Substitutions in a helical minibinder against a bacteriocin from Streptococcus equi

The surface to be covered is mostly helical, and its character changes from one side to the other. One side offers Tyr43, Leu44, Thr47 and Arg48, with Lys40 and Pro41 just before them. The middle runs through Ala50, Gly51, Ser54, Thr55, Leu57 and Met58 to Tyr62. The far side is greasy: Ala76, Ile88, Trp91, Leu92, Ile95 and Phe96. The target is a bacteriocin from Streptococcus equi, possibly one domain of it.

Target sequence: MNERDLVQLIEQTLKDEEVQNNVTYRNLLEESLQQLSLKKPVYLVSTRLAGHISTYLMTNHYEAPKAIIVLAQSIASAPAKHRGLISIPFWLSNIFR

The binder is a 91-residue minibinder with three helices. Helix 1 brings acids to Lys40 and Arg48, helix 2 lies across the middle, and helix 3 reaches Ile88, Trp91 and Leu92.

Starting binder sequence: DEEEEEEEIEELLEENKENVEKLVEMPESNGMSPEEKLFILKIILFQTIALYEEIKKVPSEKAKIIEKEMEKLIKEIIEFLEELKEKKEEE

Modelled complex:
Amino acid sequence: MNERDLVQLIEQTLKDEEVQNNVTYRNLLEESLQQLSLKKPVYLVSTRLAGHISTYLMTNHYEAPKAIIVLAQSIASAPAKHRGLISIPFWLSNIFR
Amino acid sequence: DEEEEEEEIEELLEENKENVEKLVEMPESNGMSPEEKLFILKIILFQTIALYEEIKKVPSEKAKIIEKEMEKLIKEIIEFLEELKEKKEEE
């Protein structure tokens, strides 16, 4: 995933009304955009963002705006490069919840 | 530059290890359904794989240690995901 794609995903997610009303997710997304504007490597920003979403879901009984769930799926399912030599079962390549 | 990225990758690895441990230890009666755990573990898995592909590019002994730890974590996540898939199929 390149910088433009990640910025577009984050900006689209920020347009969601439930996200706007959730201070935690709004701040997380705005911080991610700031990191990208400072030219932090895209893969570090995207993986840190996915990690924070994962932590929040674990601590909040899987409650989040739907747009946040869609964002997490998009980040996790967007292979920018080869997955390496580790064999990943193909049923895991399907990103449905 | 590479040293800073290496350190951030290591921090993310440690966070992923903690989250996996918490998910493994979480009782079904007080925690998430297998389907919800499956979703979060998929996120952690793909995140860890992305970091694994980047740390392989770093030519340091510390990076080789981190790489091996990531391989171990990836295998552990896949094993637990397979267990959760069986539980989901049982309902």
């Amino acid at each position: 995933m390149n910088e433009r794609d990640l910025v577009q995903l984050i900006e689209q997610t920020l347009k969601d009304e439930e996200v706007q009303n959730n201070v935690t997710y709004r701040n997380l997304l705005e911080e991610s955009l700031q990191q990208l504007s400072l030219k932090k490597p895209v893969y570090l920003v995207s993986t840190r963002l996915a990690g924070h979403i994962s932590t929040y879901l674990m601590t909040n009984h899987y409650e989040a705006p739907k747009a946040i769930i869609v964002l997490a799926q998009s980040i996790a399912s967007a292979p920018a490069k080869h997955r390496g030599l580790i064999s990943i079962p193909f049923w895991l390549s399907n990103i449905f919840r | 530059d590479e040293e800073e990225e290496e350190e951030e990758i290591e921090e993310l690895l440690e966070e992923n290890k903690e989250n996996v441990e918490k998910l493994v230890e979480m009782p079904e009666s007080n925690g998430m359904s297998p389907e919800e755990k499956l979703f979060i573990l998929k996120i952690i898995l793909f995140q860890t794989i992305a970091l694994y592909e980047e740390i392989k590019k770093v030519p340091s002994e510390k990076a080789k240690i981190i790489e091996k730890e990531m391989e171990k974590l990836i295998k552990e996540i896949i094993e637990f995901l397979e267990e959760l898939k069986e539980k989901k199929e049982e309902e």

The structures are computed, and so is every verdict on binding, which rests on how a structure prediction model judges the interface; nothing here is measured. Each design is compared with the parent sequence, the best so far, and its substitutions are carried forward only if predicted binding improves.

Take Glu36→Tyr and Lys56→Arg, both in helix 2 of the binder. Glu36 lies against target Tyr62, and Lys56 only grazes Leu85. Does this double variant retain less affinity for the target than the parent sequence?
Result: Yes, it is predicted to retain less. Tyr36 reaches Leu57, His61 and Tyr62 and hydrogen-bonds to the backbone of Leu57 and Tyr62, while Arg56 bonds to the backbone of Ser87. But the whole pose shifts, and binder Phe39 and Ile40 both leave Tyr62. Perhaps the bulky tyrosine displaces its neighbours; the pair cannot be separated.

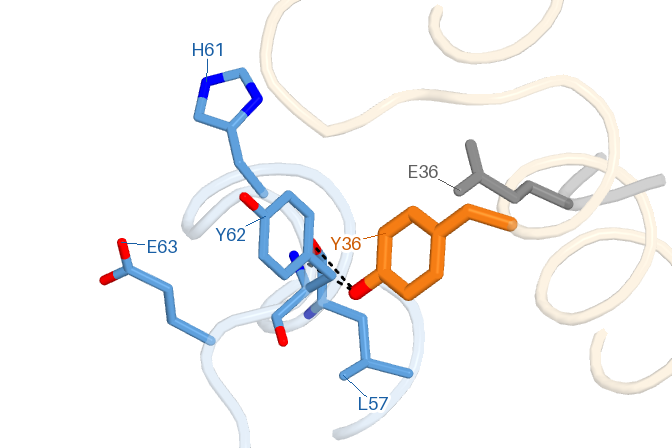
Close-up of Glu36→Tyr, with the old side chain in gray, the new one in orange, and target residues Leu57, His61, Tyr62 and Glu63 in blue. Only one of the repeated predictions is pictured each time, with dashes for its possible hydrogen bonds; only those that persist from model to model count as bonds in the text.

Next, Asn19→His in helix 1 and Ile74→Trp in helix 3. Asn19 hydrogen-bonds to target Thr55 and rests on Met58; Ile74 touches Ile86. We would like to know whether this variant should be considered a downgrade.
Result: Yes, a downgrade by prediction. His19 keeps Thr55 and Met58 and adds Gly51, and Trp74 still meets Ile86. The losses are in helix 2, where Ile40 leaves Ser54, Ile43 leaves Ala50 and Gln47 gives up its hydrogen bond to Gly51. Larger rings may crowd this packing, though which one matters is unknown.

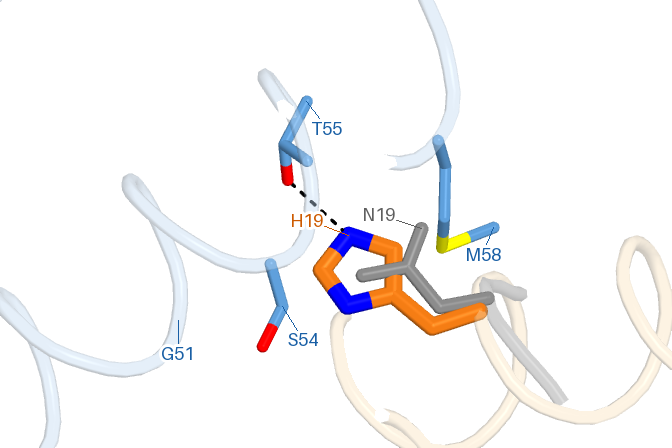
Close-up of Asn19→His beside target residues Gly51, Ser54, Thr55 and Met58.

Now two conservative changes: Leu23→Met in helix 1, where the leucine touches target Met58, and Leu51→Ile in helix 2, where the leucine touches Tyr43 and Thr47. Is binding preserved, improved or reduced?
Result: Reduced, according to the model. Met23 still covers Met58, but Ile51 keeps only Thr47, and binder Ile9 also lets go of Tyr43. Isoleucine's different branching may fill the space by Tyr43 less well, though the methionine could share the blame.

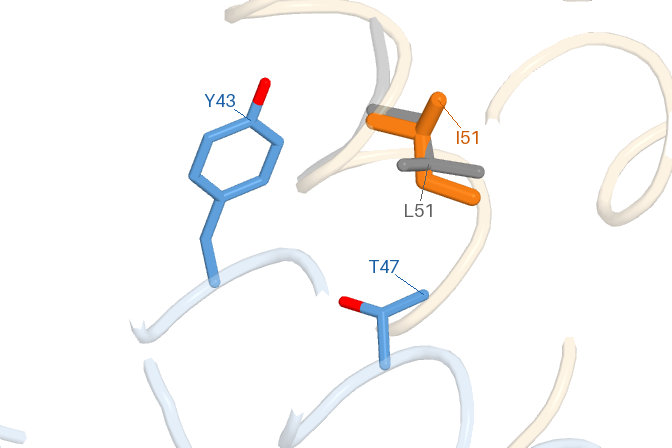
Close-up of Leu51→Ile beside target residues Tyr43 and Thr47.

Consider Glu8→Asp and Val20→Leu, both in helix 1. Glu8 makes salt bridges with target Lys40 and Arg48 and packs against Leu44; Val20 has no steady contact with the target. Would this variant bind weaker than the parent sequence, or stronger?
Result: Weaker, most likely, in the model's view. Asp8 keeps Leu44 but loses both salt bridges, and Leu20 gains nothing on the target. The charge is the same, so the shorter side chain probably fails to reach the basic residues.

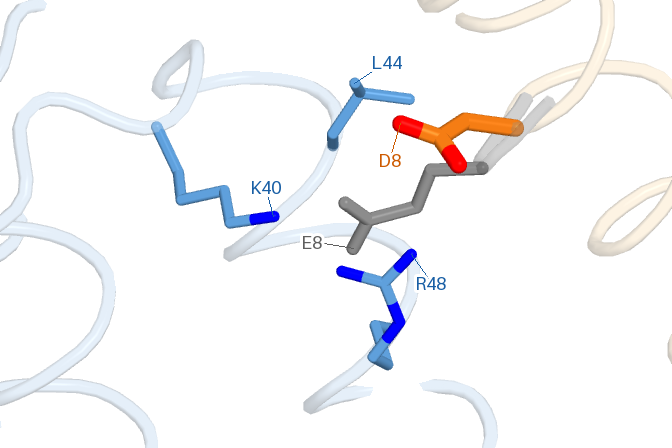
Close-up of Glu8→Asp beside target residues Lys40, Leu44 and Arg48.

In helix 2, take Lys42→Arg, at a lysine resting on target Leu92, together with Leu51→Pro, at the leucine that touches Tyr43 and Thr47. Does the variant retain less affinity than the parent sequence?
Result: Yes, it is expected to retain less. Arg42 spreads over Leu92, Ile95 and Phe96, and Pro51 even keeps Tyr43 and Thr47. Still, Glu8 no longer packs on Arg48, and Phe46 leaves Ile95. Proline fits poorly inside a helix, which may be the trouble, but the arginine is not cleared.

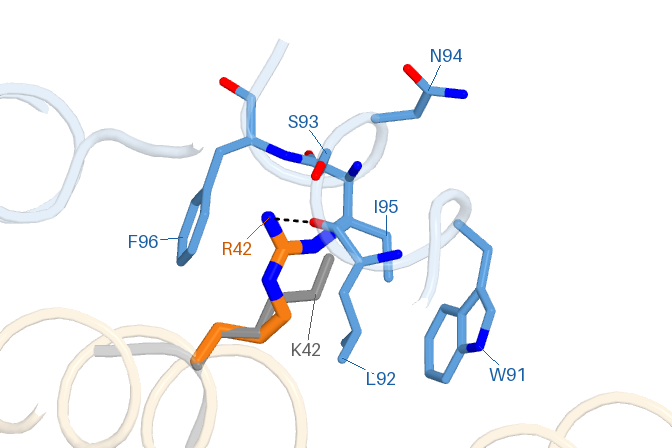
Close-up of Lys42→Arg beside target residues Trp91, Leu92, Ser93, Asn94, Ile95 and Phe96.

What of Phe39→Ile with Lys42→Ala, again in helix 2? Phe39 touches target Tyr62, Ile69 and Gln73, and Lys42 touches Leu92. Should this variant be considered a downgrade?
Result: No, a predicted upgrade, and both substitutions join the parent sequence. Ile39 keeps only Tyr62, while Ala42 now meets Ile95 and Phe96. Gln47 loses its bond to Gly51, so not every change is a gain. A small, uncharged residue plausibly suits the greasy patch better than lysine, but the pair shares the credit.

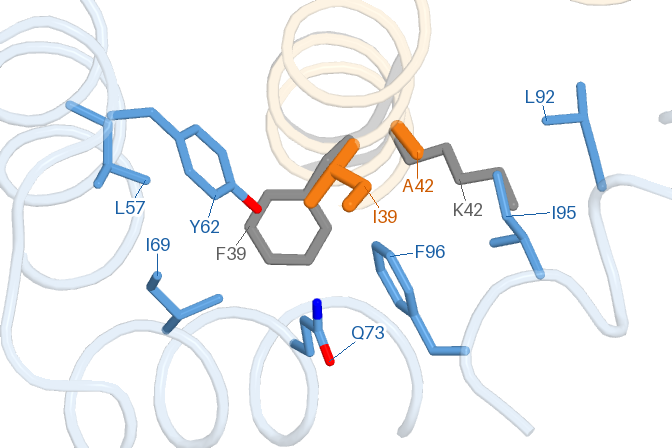
Close-up of Phe39→Ile and Lys42→Ala beside target residues Leu57, Tyr62, Ile69, Gln73, Leu92, Ile95 and Phe96.

Back to helix 1, with Asn19→Asp alone. Asn19 hydrogen-bonds to target Thr55 and packs on Met58. Is binding preserved, improved or reduced?
Result: Improved, by the model's reckoning, and Asp19 enters the parent sequence. It keeps the same two partners, while in helix 2 Ile43 regains Ala50 and Phe46 regains Ile95. The new negative charge may strengthen the bond to Thr55, but the local contacts alone do not explain the gain.

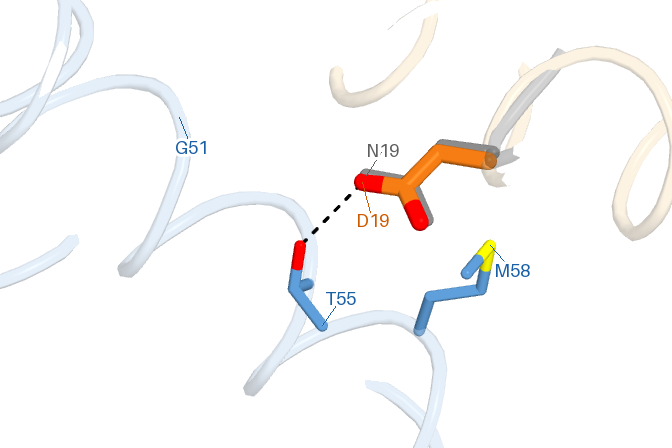
Close-up of Asn19→Asp beside target residues Gly51, Thr55 and Met58.

Now Ala50→Thr in helix 2 and Leu81→Met in helix 3. The binder's Ala50 hardly meets target Thr47, whereas Leu81 sits on Trp91 and Leu92. Would this variant bind weaker, or stronger?
Result: Probably neither; the two are predicted to be roughly equal. Thr50 now packs on Thr47, and Met81 holds both Trp91 and Leu92, while Leu38 leaves Ile95 and Ile40 leaves Ser54. Leucine and methionine are both flexible, greasy side chains, which may be why position 81 tolerates the exchange.

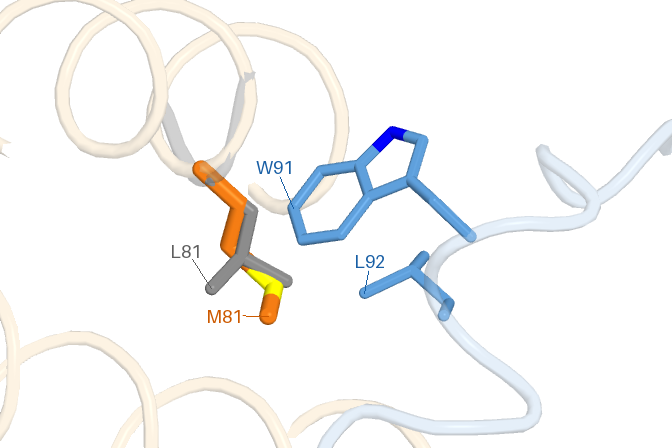
Close-up of Leu81→Met beside target residues Trp91 and Leu92.

Try Glu5→Lys, near the start of helix 1, and Glu82→Leu in helix 3. Glu5 hydrogen-bonds to target Tyr43 and packs on Pro41 and Leu44; Glu82 sits at the margin of Pro89 and Trp91. Does the variant retain less affinity?
Result: Yes, far less, if the prediction holds. Lys5 keeps only packing on Tyr43, and Leu82 gains Trp91. The salt bridges of Glu8 and Glu11 to Lys40 and Arg48 vanish. A positive charge close to those basic target residues is likely unwelcome, though Leu82 may contribute.

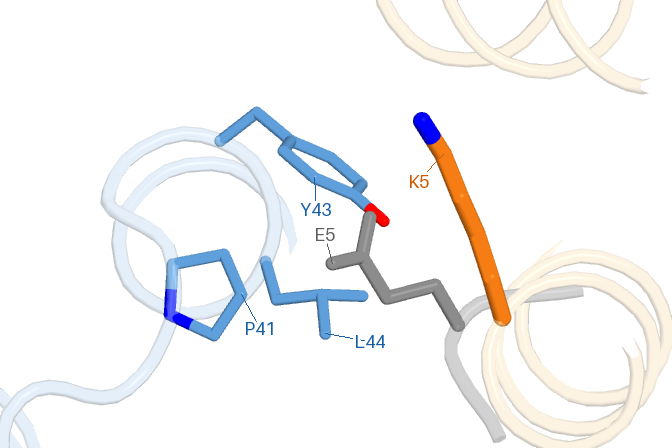
Close-up of Glu5→Lys beside target residues Pro41, Tyr43 and Leu44.

Two tyrosines enter helix 2: Ile39→Tyr, replacing a residue on target Tyr62 and Phe96, and Gln47→Tyr, replacing one that packs on Thr47 and hydrogen-bonds to the backbone of Gly51. Is this a downgrade?
Result: Yes, and a large one as computed. Tyr39 adds Ile95 to its contacts, and Tyr47 packs on Thr47, Ala50 and Gly51 without the hydrogen bond. Meanwhile Ile43 leaves Ala50, and Phe46 leaves Ile95 and Phe96. Two bulky rings may push helix 2 out of its good packing; their shares are unknown.

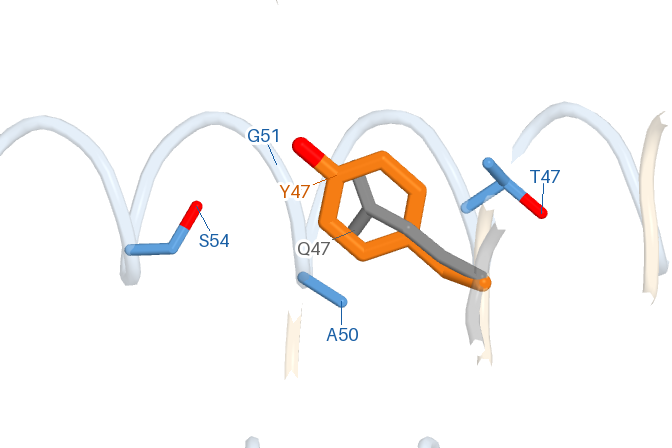
Close-up of Gln47→Tyr beside target residues Thr47, Ala50, Gly51 and Ser54.

A gentler pair is Ile9→Met in helix 1, where the isoleucine touches target Tyr43, and Gln47→Asn in helix 2, at that same Thr47 and Gly51 site. Is binding preserved, improved or reduced?
Result: Preserved, the model suggests. Met9 stays on Tyr43, and Asn47 hydrogen-bonds to the backbone of Thr47 instead of Gly51. Asparagine is shorter but keeps the amide, which probably lets it find a substitute partner.

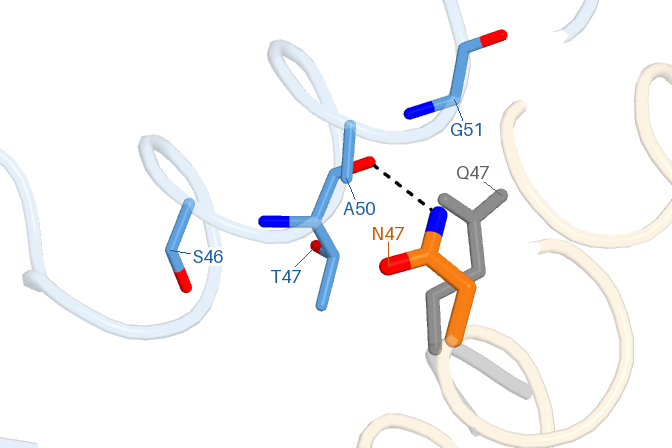
Close-up of Gln47→Asn beside target residues Ser46, Thr47, Ala50 and Gly51.

Consider Glu54→Leu in helix 2, at a glutamate packed on target Tyr43, and Lys85→Tyr in helix 3, at a lysine packed on Trp91. Would the variant bind weaker, or stronger?
Result: Weaker, most likely, and by a wide predicted margin. Yet Leu54 still touches Tyr43 and Tyr85 still touches Trp91. Ile9 moves from Tyr43 to Leu44, Ile39 leaves Phe96 and Ile40 leaves Ser54. These modest shifts do not account for so large a drop.

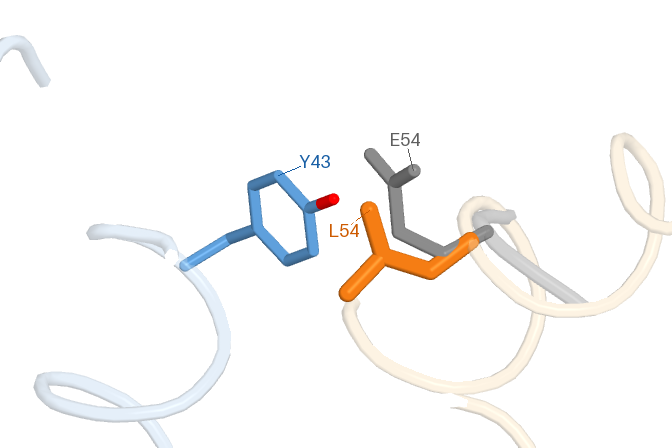
Close-up of Glu54→Leu beside target residue Tyr43.

In helix 2, Ile39→Trp replaces the side chain on target Tyr62 and Phe96, and Ile40→Leu the one on Ser54, Leu57, Met58 and Tyr62. Does this variant retain less affinity?
Result: Yes, it is predicted to retain less. Trp39 touches far more, namely Leu57, Tyr62, Ile69, Ala72, Gln73 and Phe96, and Leu40 keeps all its partners. But Ile43 loses Ala50. The large ring may cost its neighbours their fit, so more contact does not mean better predicted binding.

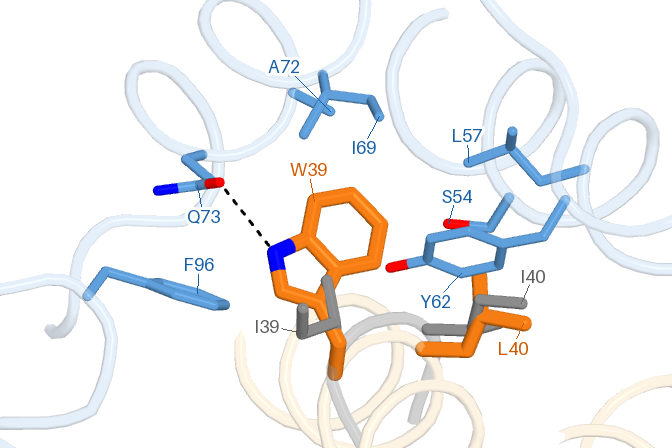
Close-up of Ile39→Trp and Ile40→Leu beside target residues Ser54, Leu57, Tyr62, Ile69, Ala72, Gln73 and Phe96.

Now Glu5→Arg and Glu82→Arg. Glu5 holds target Pro41, Tyr43 and Leu44 in helix 1; Glu82 brushes Pro89 and Trp91 in helix 3. Is this a downgrade?
Result: Yes, a downgrade in the computed ranking. Arg5 only skims Tyr43 and Leu44, Arg82 remains marginal, and Leu38 loses Trp91. As with lysine, a positive charge at position 5 probably sits badly near Lys40 and Arg48.

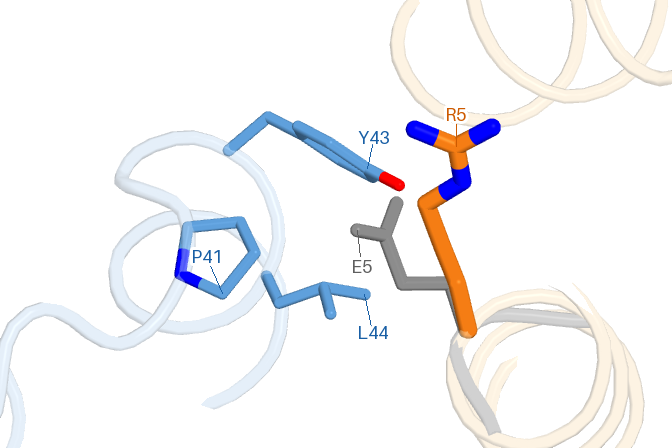
Close-up of Glu5→Arg beside target residues Pro41, Tyr43 and Leu44.

Phe46→Ser stands alone. Phe46, in helix 2, packs into target Ala76, Ile95 and Phe96. Is binding preserved, improved or reduced?
Result: Reduced, as modelled. Ser46 hydrogen-bonds to the backbone of Ala76 and still touches Ala76 and Phe96, but Ile95 is lost, as is the salt bridge between Glu11 and Arg48. A small polar side chain likely cannot replace a large aromatic one in this greasy pocket.

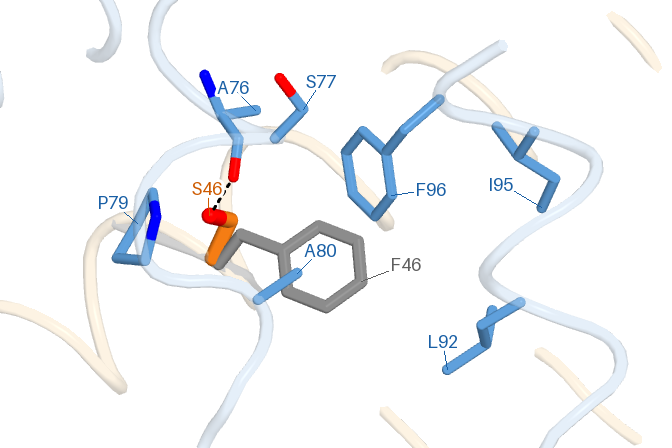
Close-up of Phe46→Ser beside target residues Ala76, Ser77, Pro79, Ala80, Leu92, Ile95 and Phe96.

Return to Glu8, with its salt bridges to target Lys40 and Arg48 and its packing on Leu44, and make it Glu8→Gln. With it comes Gln47→Asn, at the Thr47 and Gly51 site. Weaker, or stronger?
Result: Probably neither; predicted binding is roughly equal. Gln8 loses the charge and Lys40 but hydrogen-bonds to Arg48 and stays on Leu44, and Asn47 again bonds to the backbone of Thr47. Glutamine matches glutamate in length, which may be why it holds Arg48 where aspartate does not.

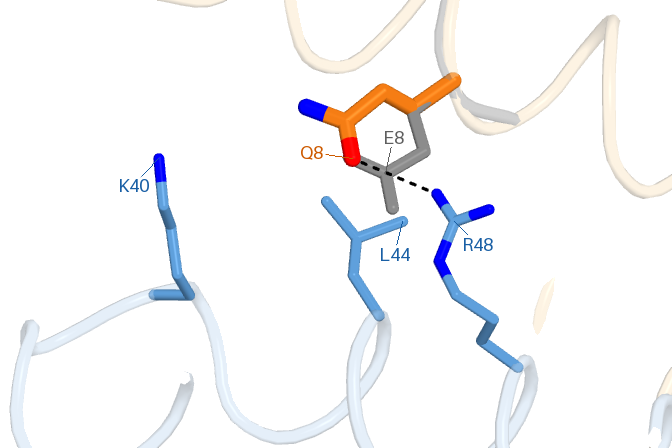
Close-up of Glu8→Gln beside target residues Lys40, Leu44 and Arg48.

Glu15→Trp, also alone, changes a helix 1 residue with no steady target contact. Does it retain less affinity?
Result: No, it is expected to retain about the same. Trp15 packs on Gly51 and His52 and hydrogen-bonds to Thr55, while Ile43 leaves Ala50. The new contacts may simply be offset by such losses elsewhere.

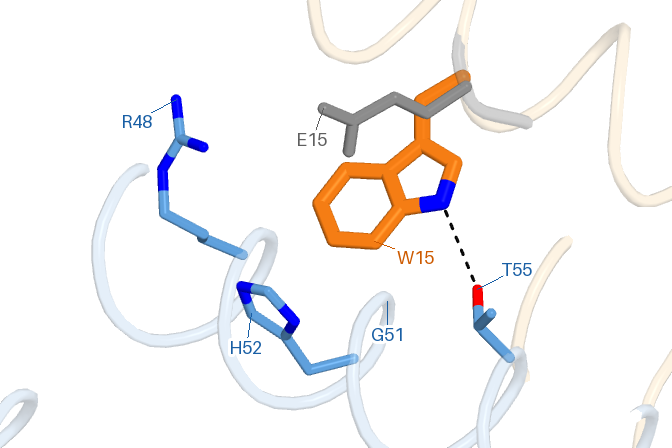
Close-up of Glu15→Trp beside target residues Arg48, Gly51, His52 and Thr55.

Glu5→Met removes the charge that sits by target Pro41, Tyr43 and Leu44, and Lys85→Glu reverses the one on Trp91. Is this a downgrade?
Result: Yes, a predicted downgrade. Met5 keeps only Tyr43, without the hydrogen bond, and Glu85 stays on Trp91, while Glu8 loses its salt bridge to Arg48. Methionine cannot replace glutamate's charge or hydrogen bond, a likely part of the cost.

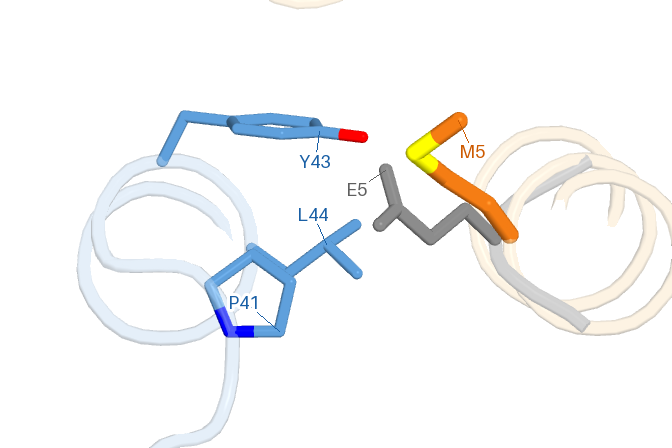
Close-up of Glu5→Met beside target residues Pro41, Tyr43 and Leu44.

Last in view are Leu12→Asn in helix 1, at a leucine packed on target Arg48, and Leu45→Ile in helix 2, at a leucine barely in reach of Leu92. Is binding preserved, improved or reduced?
Result: Reduced, by the same kind of prediction. Asn12 merely brushes Thr47, and Ile45 gains Leu92. Glu11 loses its salt bridge to Arg48. The shorter, polar asparagine probably gives up useful packing, though the isoleucine is not excluded.

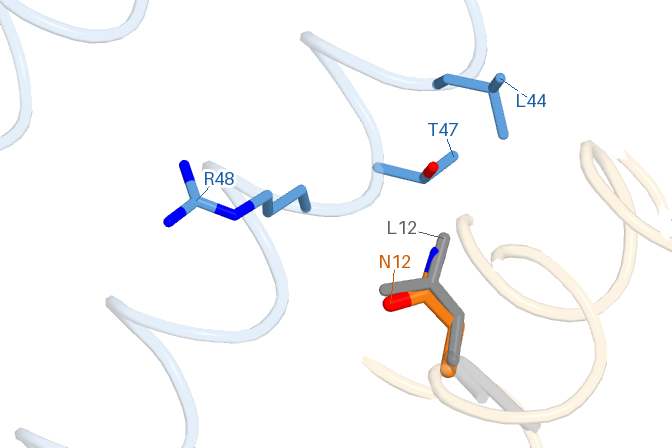
Close-up of Leu12→Asn beside target residues Leu44, Thr47 and Arg48.

The best design by prediction is therefore the starting binder with Asn19→Asp, Phe39→Ile and Lys42→Ala.

Final binder sequence: DEEEEEEEIEELLEENKEDVEKLVEMPESNGMSPEEKLIILAIILFQTIALYEEIKKVPSEKAKIIEKEMEKLIKEIIEFLEELKEKKEEE

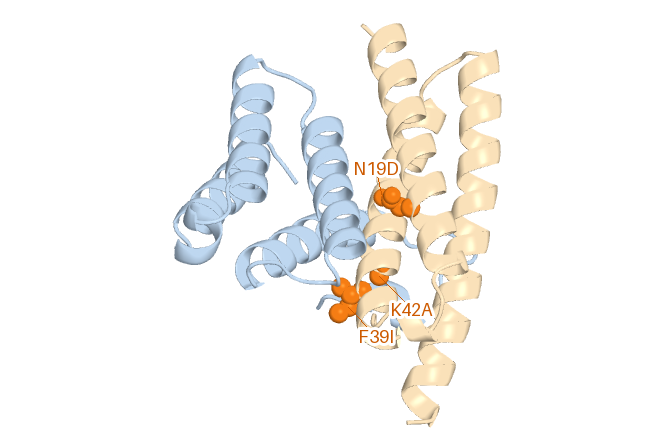
The whole final complex, with the target in pale blue, the binder in pale orange, and the side chains that differ from the start as orange spheres.

What does this target want from a binder? Along Lys40 to Arg48, the predictions favor acids on helix 1. Position 5 looks best as glutamate, since lysine, arginine and methionine all rank lower, each in a pair. Position 8 wants a side chain long enough to reach Arg48: glutamate or glutamine, not aspartate. At position 19, aspartate is favored at Thr55, the clearest gain because it was tested alone.

Across the middle and the greasy side, helix 2 wants a close fit. Isoleucine at 39 and alanine at 42 are favored together, while designs with tyrosine or tryptophan at 39, or arginine at 42, fall behind. Position 46 needs its large aromatic, as serine alone lowers the prediction. Position 47 accepts glutamine or asparagine, while tyrosine appears only in a much weaker pair. Leucine at 51 is the safer choice, and at 81 leucine or methionine serves. What to avoid, then, is positive charge at position 5, proline within helix 2, and bulk added for the sake of contact.